A binder for this site had to cover a greasy patch of tryptophan, methionine and isoleucine side chains while also satisfying the charged groups and glycine-rich loops around it. Burying nonpolar surface is favorable, but burying a polar group without a partner is costly. The target was a DUF2384 domain-containing protein from Pseudomonadota, and the binder was a helical miniprotein of 91 residues.

Target sequence: MPDSEHARAKETLLSKLGQMIEDGCGVRDDSELAGWLDTWLAEPLPELNGATPAQLLLAEGGQQQVEGLLERMRGGLPG

Starting binder: MSEEKLSEEELKKLEKEIKKILKEILKEVKKMESYREKRRYIRRMLKKIPATKKALRIMQKALFRIKDASPSYTLLVLLTVTEYMAEKLNQ

Structure prediction before any mutation:
């Protein structure tokens, strides 16, 4: 179920997070960002009732939910 | 003359000030309930930091080194910093 689909989801999230940083005029360092993404994916979140984003990625539609969480944290300006 | 001509001492001083401000931010956002309240506070604190690309890079690097904080709060601060700086640098 599992490892290749999880790896692809993680790459997509890394790309999205990097794009968010670049859209915000930040400087993207993918090695640092990937390490940070690993720590965040493993964090139990109250918004997920104690589940981790990594666990959510295993569910169908979970990647889009994790991406939505990132968007809520960013708070983006209306486009 | 460009901002890239800061002395090594001035850069180290700026790095220390930025890290201090970021640690205070990470400590205080725990006390707030909503992402909106946290972002508002973060943006207020960022007024203490020069709105330059150099300062932005320093903030990004410092946040990745503050590993004892919740990854979620660190990420929230990072995203807020980049949005704030985009607004300031585009003016």
């Amino acid at each position: 179920m599992p490892d290749s689909e999880h790896a692809r989801a993680k790459e997509t999230l890394l790309s999205k997070l990097g794009q968010m940083i670049e859209d915000g005029c930040g400087v993207r360092d993918d090695s640092e960002l990937a390490g940070w993404l690993d720590t965040w994916l493993a964090e139990p979140l109250p918004e997920l009732n104690g589940a981790t984003p990594a666990q959510l990625l295993l569910a169908e539609g979970g990647q889009q939910q994790v991406e939505g969480l990132l968007e809520r944290m960013r708070g983006g300006l209306p486009g | 003359m460009s901002e890239e001509k800061l002395s090594e001492e001035e850069l180290k001083k700026l790095e220390k000030e930025i890290k201090k401000i970021l640690k205070e931010i990470l400590k205080e956002v725990k006390k707030m309930e909503s992402y909106r309240e946290k972002r508002r506070y973060i943006r207020r604190m960022l007024k203490k930091i020069p709105a330059t690309k150099k300062a932005l890079r320093i903030m990004q690097k410092a946040l990745f080194r503050i590993k004892d904080a919740s990854p979620s709060y660190t990420l929230l601060v990072l995203l807020t910093v980049t949005e704030y700086m985009a607004e300031k640098l585009n003016q």

All structures and binding outcomes described here were predicted by computer, not measured.

The binder's fourth helix lay across the nonpolar patch, its third met the target's loop around Val27, and its second approached the target's Arg72 and Met73. Each variant was built on, and compared with, the best design so far, called the template. Substituted residues always belong to the binder.

The first variant, Thr74→Ile, altered a fourth-helix residue that rested against the target's Trp36. Computed binding stayed about the same. The isoleucine only grazed the ring, so its extra nonpolar bulk apparently found little to cover.

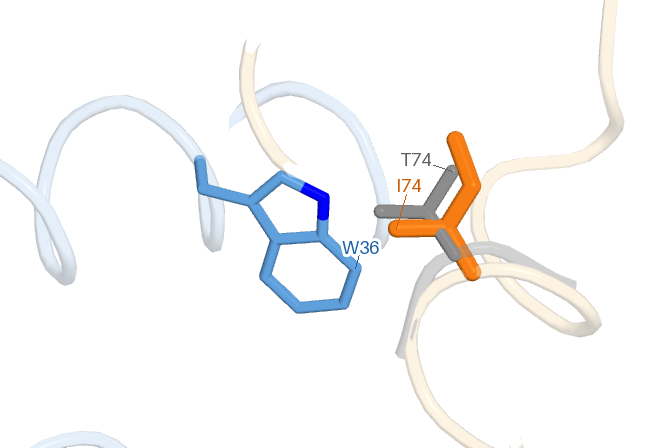
Thr74→Ile beside the target's Trp36, with the old side chain in gray, the new one in orange and target residues in blue. Dashes in these pictures mark polar contacts in a single prediction; the text goes by what most predictions agree on, which may be fewer bonds.

In Leu63→Met + Pro71→Gly + Glu87→Arg, only the proline had steadily touched the target, sitting at the start of the fourth helix against Trp36, Thr39, Trp40 and Glu43. Computed binding went down. Gly71 made a backbone hydrogen bond to the target's Glu43 but lost the packing, Met63 brushed the target's Trp36, and Arg87 found no partner. Losing the rigid proline ring was a plausible cause, though it was not tested alone.

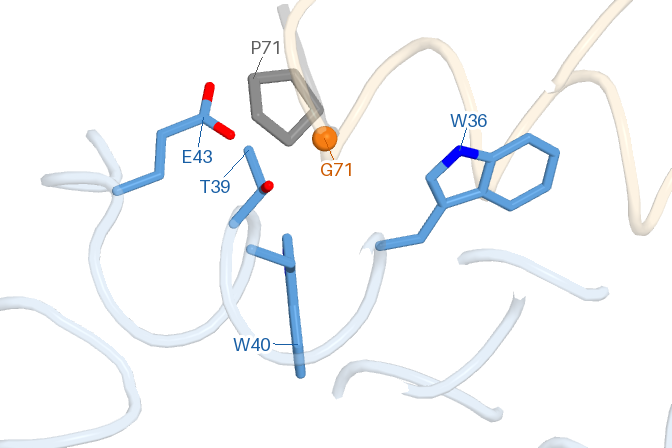
Pro71→Gly with the target's Trp36, Thr39, Trp40 and Glu43.

Next came Tyr35→Met + Arg39→Ala + Arg57→Leu. In the second helix, Tyr35 had hydrogen-bonded to the target's Glu47 and leaned on Arg72 and Met73, while Arg39 had bonded to the backbone of those last two. Arg57 had touched the target's Val27. This combination lowered computed binding. Leu57 kept its contact, but Met35 and Ala39 met the target's Gly76 and Pro78 instead. Neither side chain can donate a hydrogen bond, which may explain the decline.

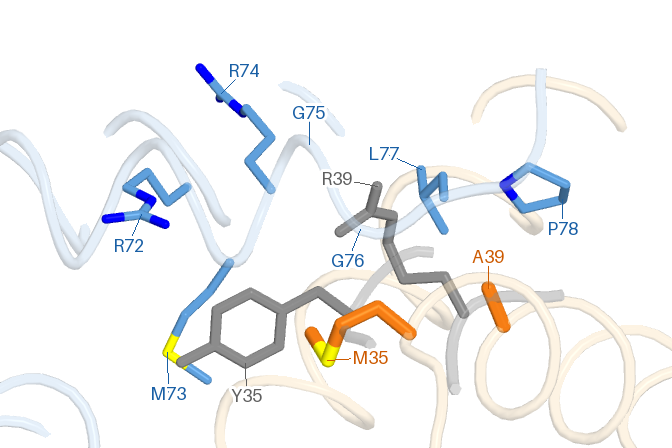
Arg39→Ala and Tyr35→Met along the target's Arg72 to Pro78.

Leu76→Phe enlarged a fourth-helix side chain that lay against the target's Met73. There was no real change in computed binding. The ring made only glancing contact with that methionine, and a backbone hydrogen bond gained by the binder's Pro71 came with losses at its Tyr35, Arg39 and Thr74. The position seemed to tolerate bulk without rewarding it.

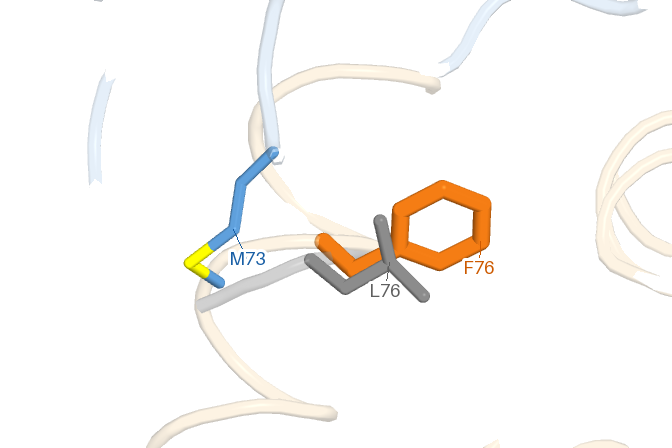
Leu76→Phe next to the target's Met73.

Arg39→Glu + Phe64→Met + Pro71→Tyr changed the backbone-bonding arginine, the proline, and a third-helix ring that covered the target's Glu32 and Trp36. Computed binding went down sharply. On the target, Glu39 touched only Gly75, Met64 only Trp36, and Tyr71 only Trp36 and Thr39. A carboxylate cannot donate hydrogen bonds to backbone carbonyls as arginine does, though the lost packing may also have mattered.

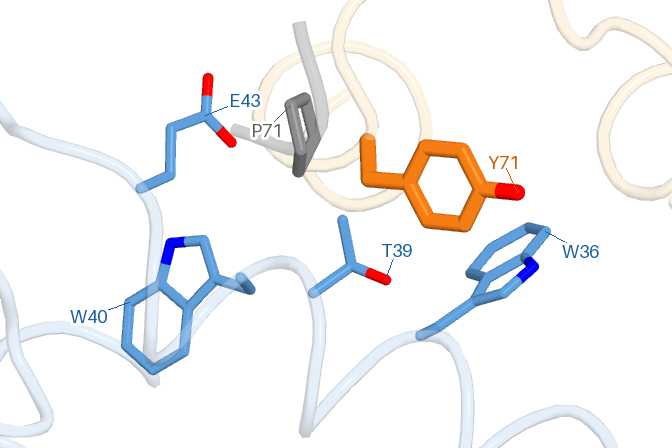
Pro71→Tyr among the target's Trp36, Thr39, Trp40 and Glu43.

Leu79→Arg replaced a leucine in the middle of the fourth helix, nestled among the target's Met20, Met73 and Arg74. Computed binding fell steeply, and the complex could no longer be modelled with confidence. The likely reason was a positive charge forced between two methionines and beside another arginine.

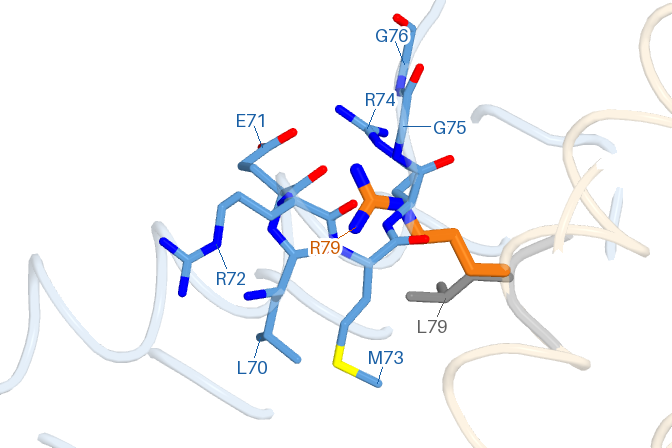
Leu79→Arg, laid onto the template's pose, with the target's Leu70 to Gly76.

Tyr35→Leu + Arg39→Gln + Pro71→Asn revisited the two second-helix hydrogen-bond donors and the proline by the target's tryptophans. Down went computed binding. Gln39 preserved the backbone bonds and Asn71 bonded to the target's Thr39 and Glu43, but Leu35 could not bond to the target's Glu47. Asn71 also left both tryptophans, and the binder's Ser72 lost its bond to the target's Trp40. The new polar contacts apparently did not repay these losses.

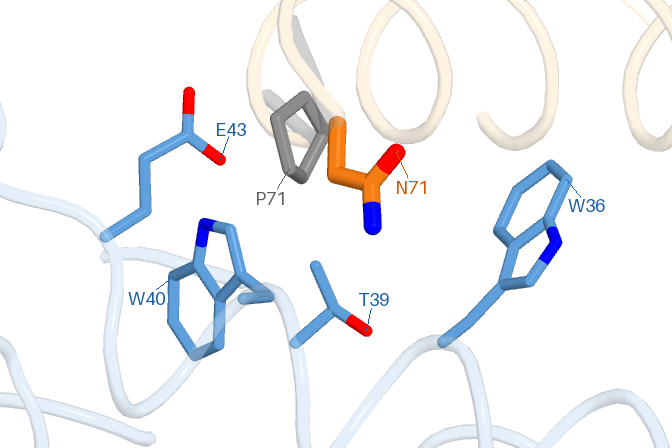
Pro71→Asn with the target's Trp36, Thr39, Trp40 and Glu43.

Arg39→Trp + Ala86→Tyr + Leu89→His paired a change at the backbone-bonding arginine with two late in the fourth helix, where Ala86 had sat against the target's Gly24 and Cys25 and Leu89 had skimmed Cys25. The variant's computed binding was lower. His89 settled against the cysteine, but Trp39 and Tyr86 hardly reached the target. Large rings seemed a poor match for these backbone-rich surfaces, and the arginine's hydrogen bonds were gone.

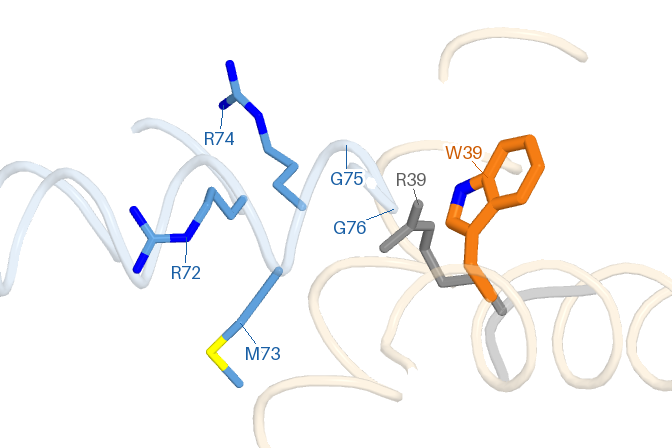
Arg39→Trp near the target's Arg72 to Gly76.

With Arg57→Glu + Lys67→Arg + Pro71→Leu, the residues replaced were the arginine on the target's Val27, a loop lysine with no lasting contact, and the proline by the tryptophans. Again computed binding went down. Glu57 and Arg67 had no stable partners, while Leu71 reached the target's Trp36, Thr39 and Glu43 but missed Trp40. Every replacement for the proline had lost that tryptophan, suggesting that its compact shape mattered.

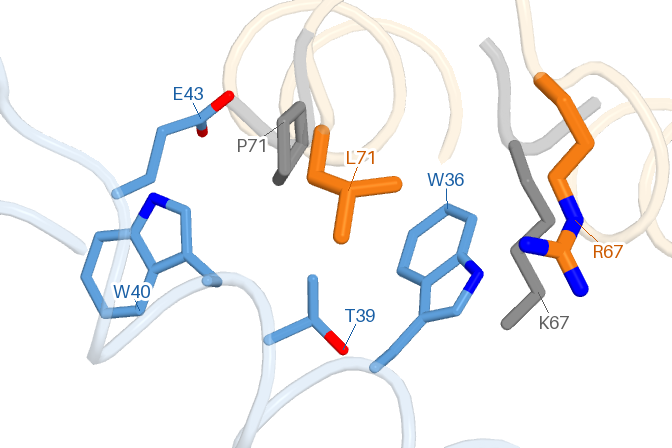
Pro71→Leu and Lys67→Arg with the target's Trp36, Thr39, Trp40 and Glu43.

Arg57→Tyr + Phe64→Met + Leu89→Val changed residues that had met the target at Val27, at Glu32 and Trp36, and faintly at Cys25, respectively. Computed binding held level. Tyr57 kept its contact, Met64 added the target's Leu33, and Val89 rested on the cysteine. The binder's Lys61 also formed a salt bridge with the target's Glu32. Methionine thus seemed an adequate stand-in for the ring, making it an unlikely cause of the earlier sharp fall.

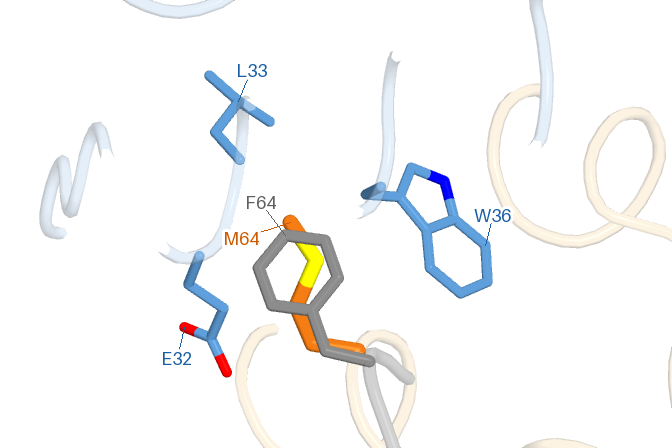
Phe64→Met against the target's Glu32, Leu33 and Trp36.

Glu87→Arg, by itself, reversed the charge of a fourth-helix residue that had no persistent contact. It left computed binding essentially unchanged. The arginine found no partner either, which pointed to positions 63 or 71 as the source of the earlier decline with this substitution.

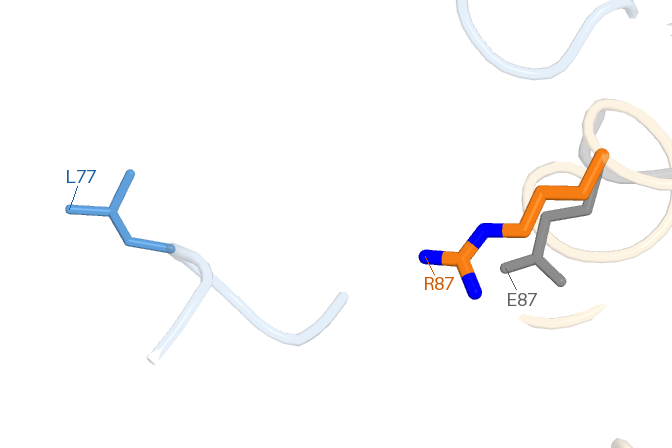
Glu87→Arg with the target's Leu77.

Thr74→Val swapped a hydroxyl for a methyl group beside the target's Trp36. Computed binding went neither up nor down appreciably. Valine kept the packing, implying that the hydroxyl contributed little.

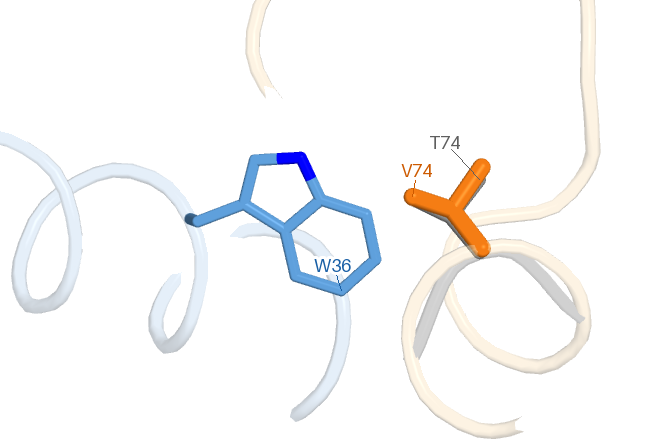
Thr74→Val beside the target's Trp36.

Arg39→Leu + Phe64→Leu + Leu78→Ile altered the backbone-bonding arginine, the ring over the target's Glu32 and Trp36, and a fourth-helix leucine on the target's Ile21. The result was a drop in computed binding. Leu64 and Ile78 maintained their packing, but Leu39 lost touch with the target, and the binder's Tyr35 let go of the target's Glu47 and Met73. The second helix's loosened hold was the likeliest explanation.

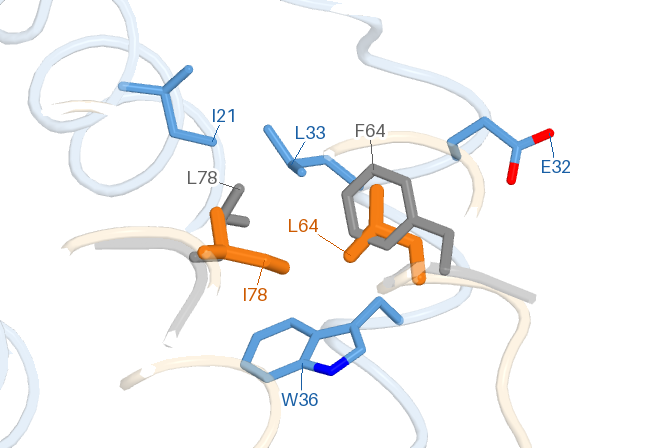
Phe64→Leu and Leu78→Ile with the target's Ile21, Glu32, Leu33 and Trp36.

In Gln60→Asn + Leu79→Gln + Thr82→Leu, Gln60 had hydrogen-bonded to the backbone of the target's Val27, Leu79 had sat between the methionines, and Thr82 had touched the target's Ile21 and Gly24. Computed binding went down a long way. The binder shifted position and the shorter Asn60 lost the hydrogen bond, while Gln79 retained only the target's Met73 and Leu82 only Gly24. Blame could not be divided, but the result fitted a need for a nonpolar residue at 79.

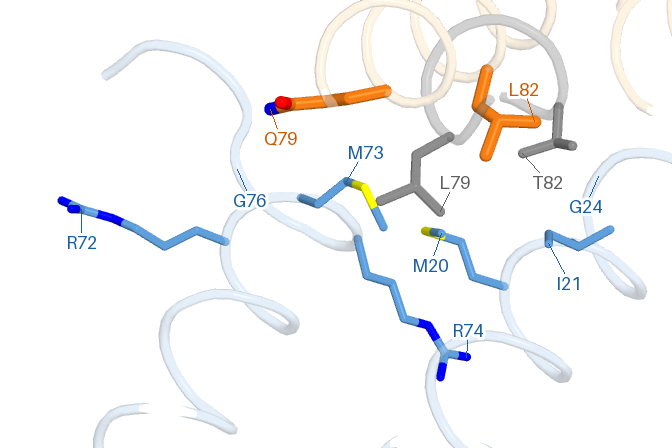
Leu79→Gln and Thr82→Leu with the target's Met20, Ile21, Gly24, Met73 and Arg74.

Glu83→Asn removed a fourth-helix charge that had formed a salt bridge with the target's Arg74. Computed binding went up. Asn83 still lay against that arginine, and now also touched the target's Pro78 and hydrogen-bonded to the backbone of Gly76. The binder's Ala86 and Glu87 gained contacts with the target's Pro78 and Gly79, respectively. A short amide that can donate hydrogen bonds probably helped the target's C-terminal tail settle against the helix, outweighing the salt bridge. This variant became the template.

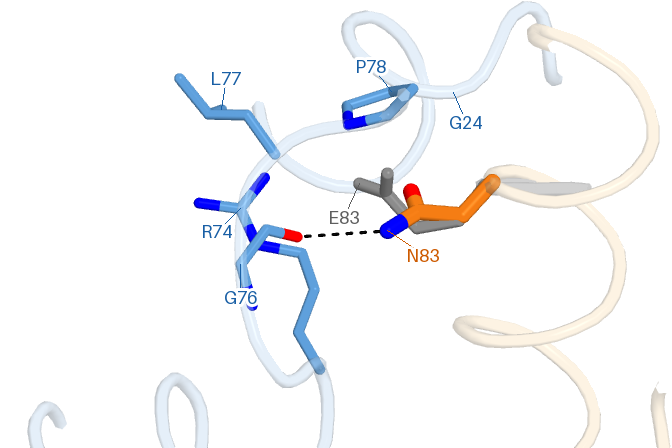
Glu83→Asn with the target's Arg74, Gly76, Leu77 and Pro78.

Thr74→Ile was then tried on the new template, where the threonine only brushed the target's Trp36. Computed binding remained much as it was. Isoleucine did pack against the ring this time, but that contact appeared to count for little, and threonine stayed.

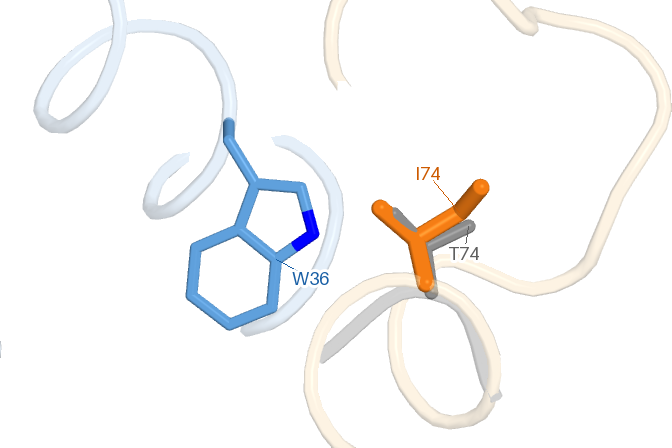
Thr74→Ile beside the target's Trp36 in the Asn83 template.

Arg39→Tyr replaced the arginine that bonded to the backbone of the target's Arg72 and Met73 and lay along Arg74 and Gly75. Computed binding plunged. Tyrosine rested on the target's Gly75 and Gly76 without those bonds, and the binder's Asn83 lost the target's Gly76 and Pro78. This single substitution showed the arginine's importance in the models. Its reach and positive charge probably suited the carbonyls exposed at the end of the target's helix.

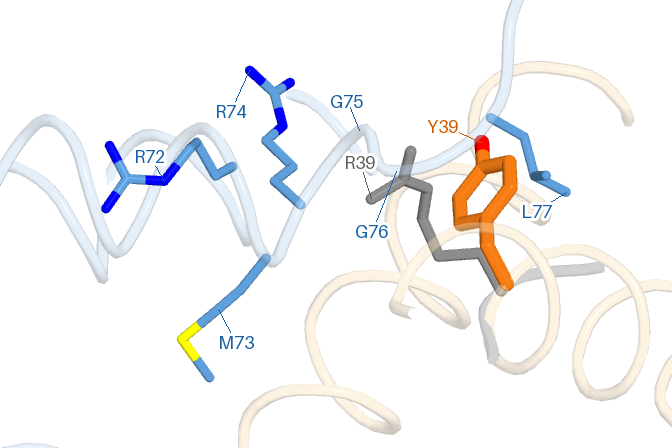
Arg39→Tyr along the target's Arg72 to Leu77.

Lys5→Glu + Leu56→Ala + Ser70→Arg changed a lysine with no steady contact, a third-helix leucine that skimmed the target's Cys25 and Gly26, and a loop serine hydrogen-bonded to the target's Glu43. Together they raised computed binding. Arg70 lay along that glutamate and formed a salt bridge with it. Ala56 and the binder's Lys53 met the target's Cys25, while Glu5 stayed out of contact. Charge pairing and a closer fit of the third helix were both plausible reasons, though no substitution was isolated. All three were kept.

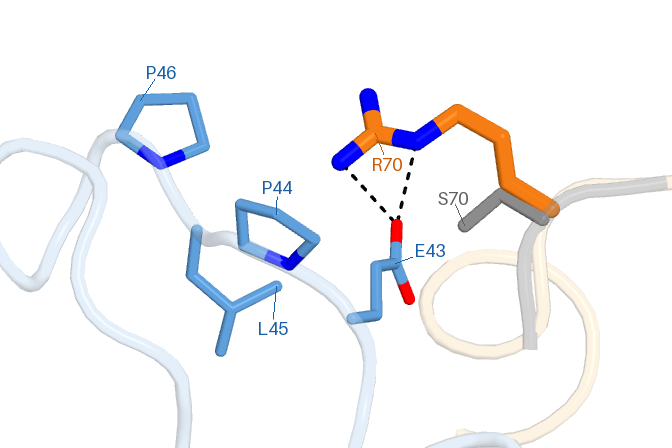
Ser70→Arg with the target's Glu43, Pro44, Leu45 and Pro46.

That variant was the best overall. It carried Lys5→Glu + Leu56→Ala + Ser70→Arg + Glu83→Asn, its interface was modelled with confidence, and its computed binding was far above that of the starting binder.

Final binder: MSEEELSEEELKKLEKEIKKILKEILKEVKKMESYREKRRYIRRMLKKIPATKKAARIMQKALFRIKDARPSYTLLVLLTVTNYMAEKLNQ

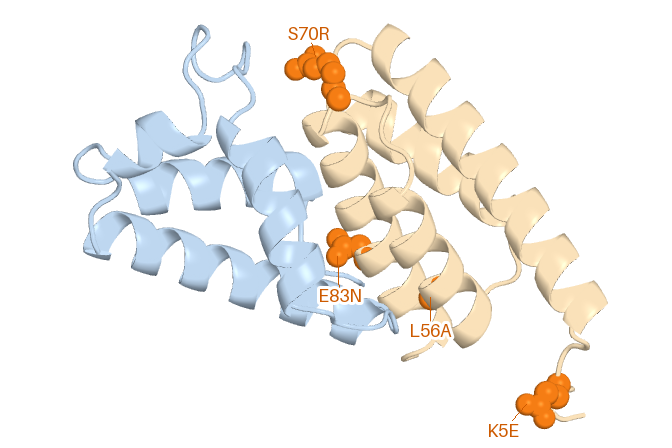
The final complex, with the target in pale blue, the binder in pale orange and side chains that differ from the start as orange spheres.

For this target, the predictions favored a nonpolar core ringed by well-placed hydrogen bonds. The clearest preferences were leucine at binder position 79, between the target's Met20 and Met73, arginine at 39 for the backbone of the target's Arg72 and Met73, and asparagine rather than glutamate at 83 for the target's tail. The binder's Leu75 and Leu78 filled out the core, and its Ser72 bonded to the target's Trp40 and Glu43.

Evidence from combined substitutions also favored proline at 71 against the target's Trp40, tyrosine at 35 for the target's Glu47, glutamine at 60 for the backbone of the target's Val27, a small residue at 56, and arginine at 70 opposite the target's Glu43. Position 64 accepted phenylalanine or methionine, while the substitutions at 74, 76 and 87 made little difference. The predictions argued against charged or polar side chains at 79, aromatic, aliphatic or acidic ones at 39, and giving up the proline at 71.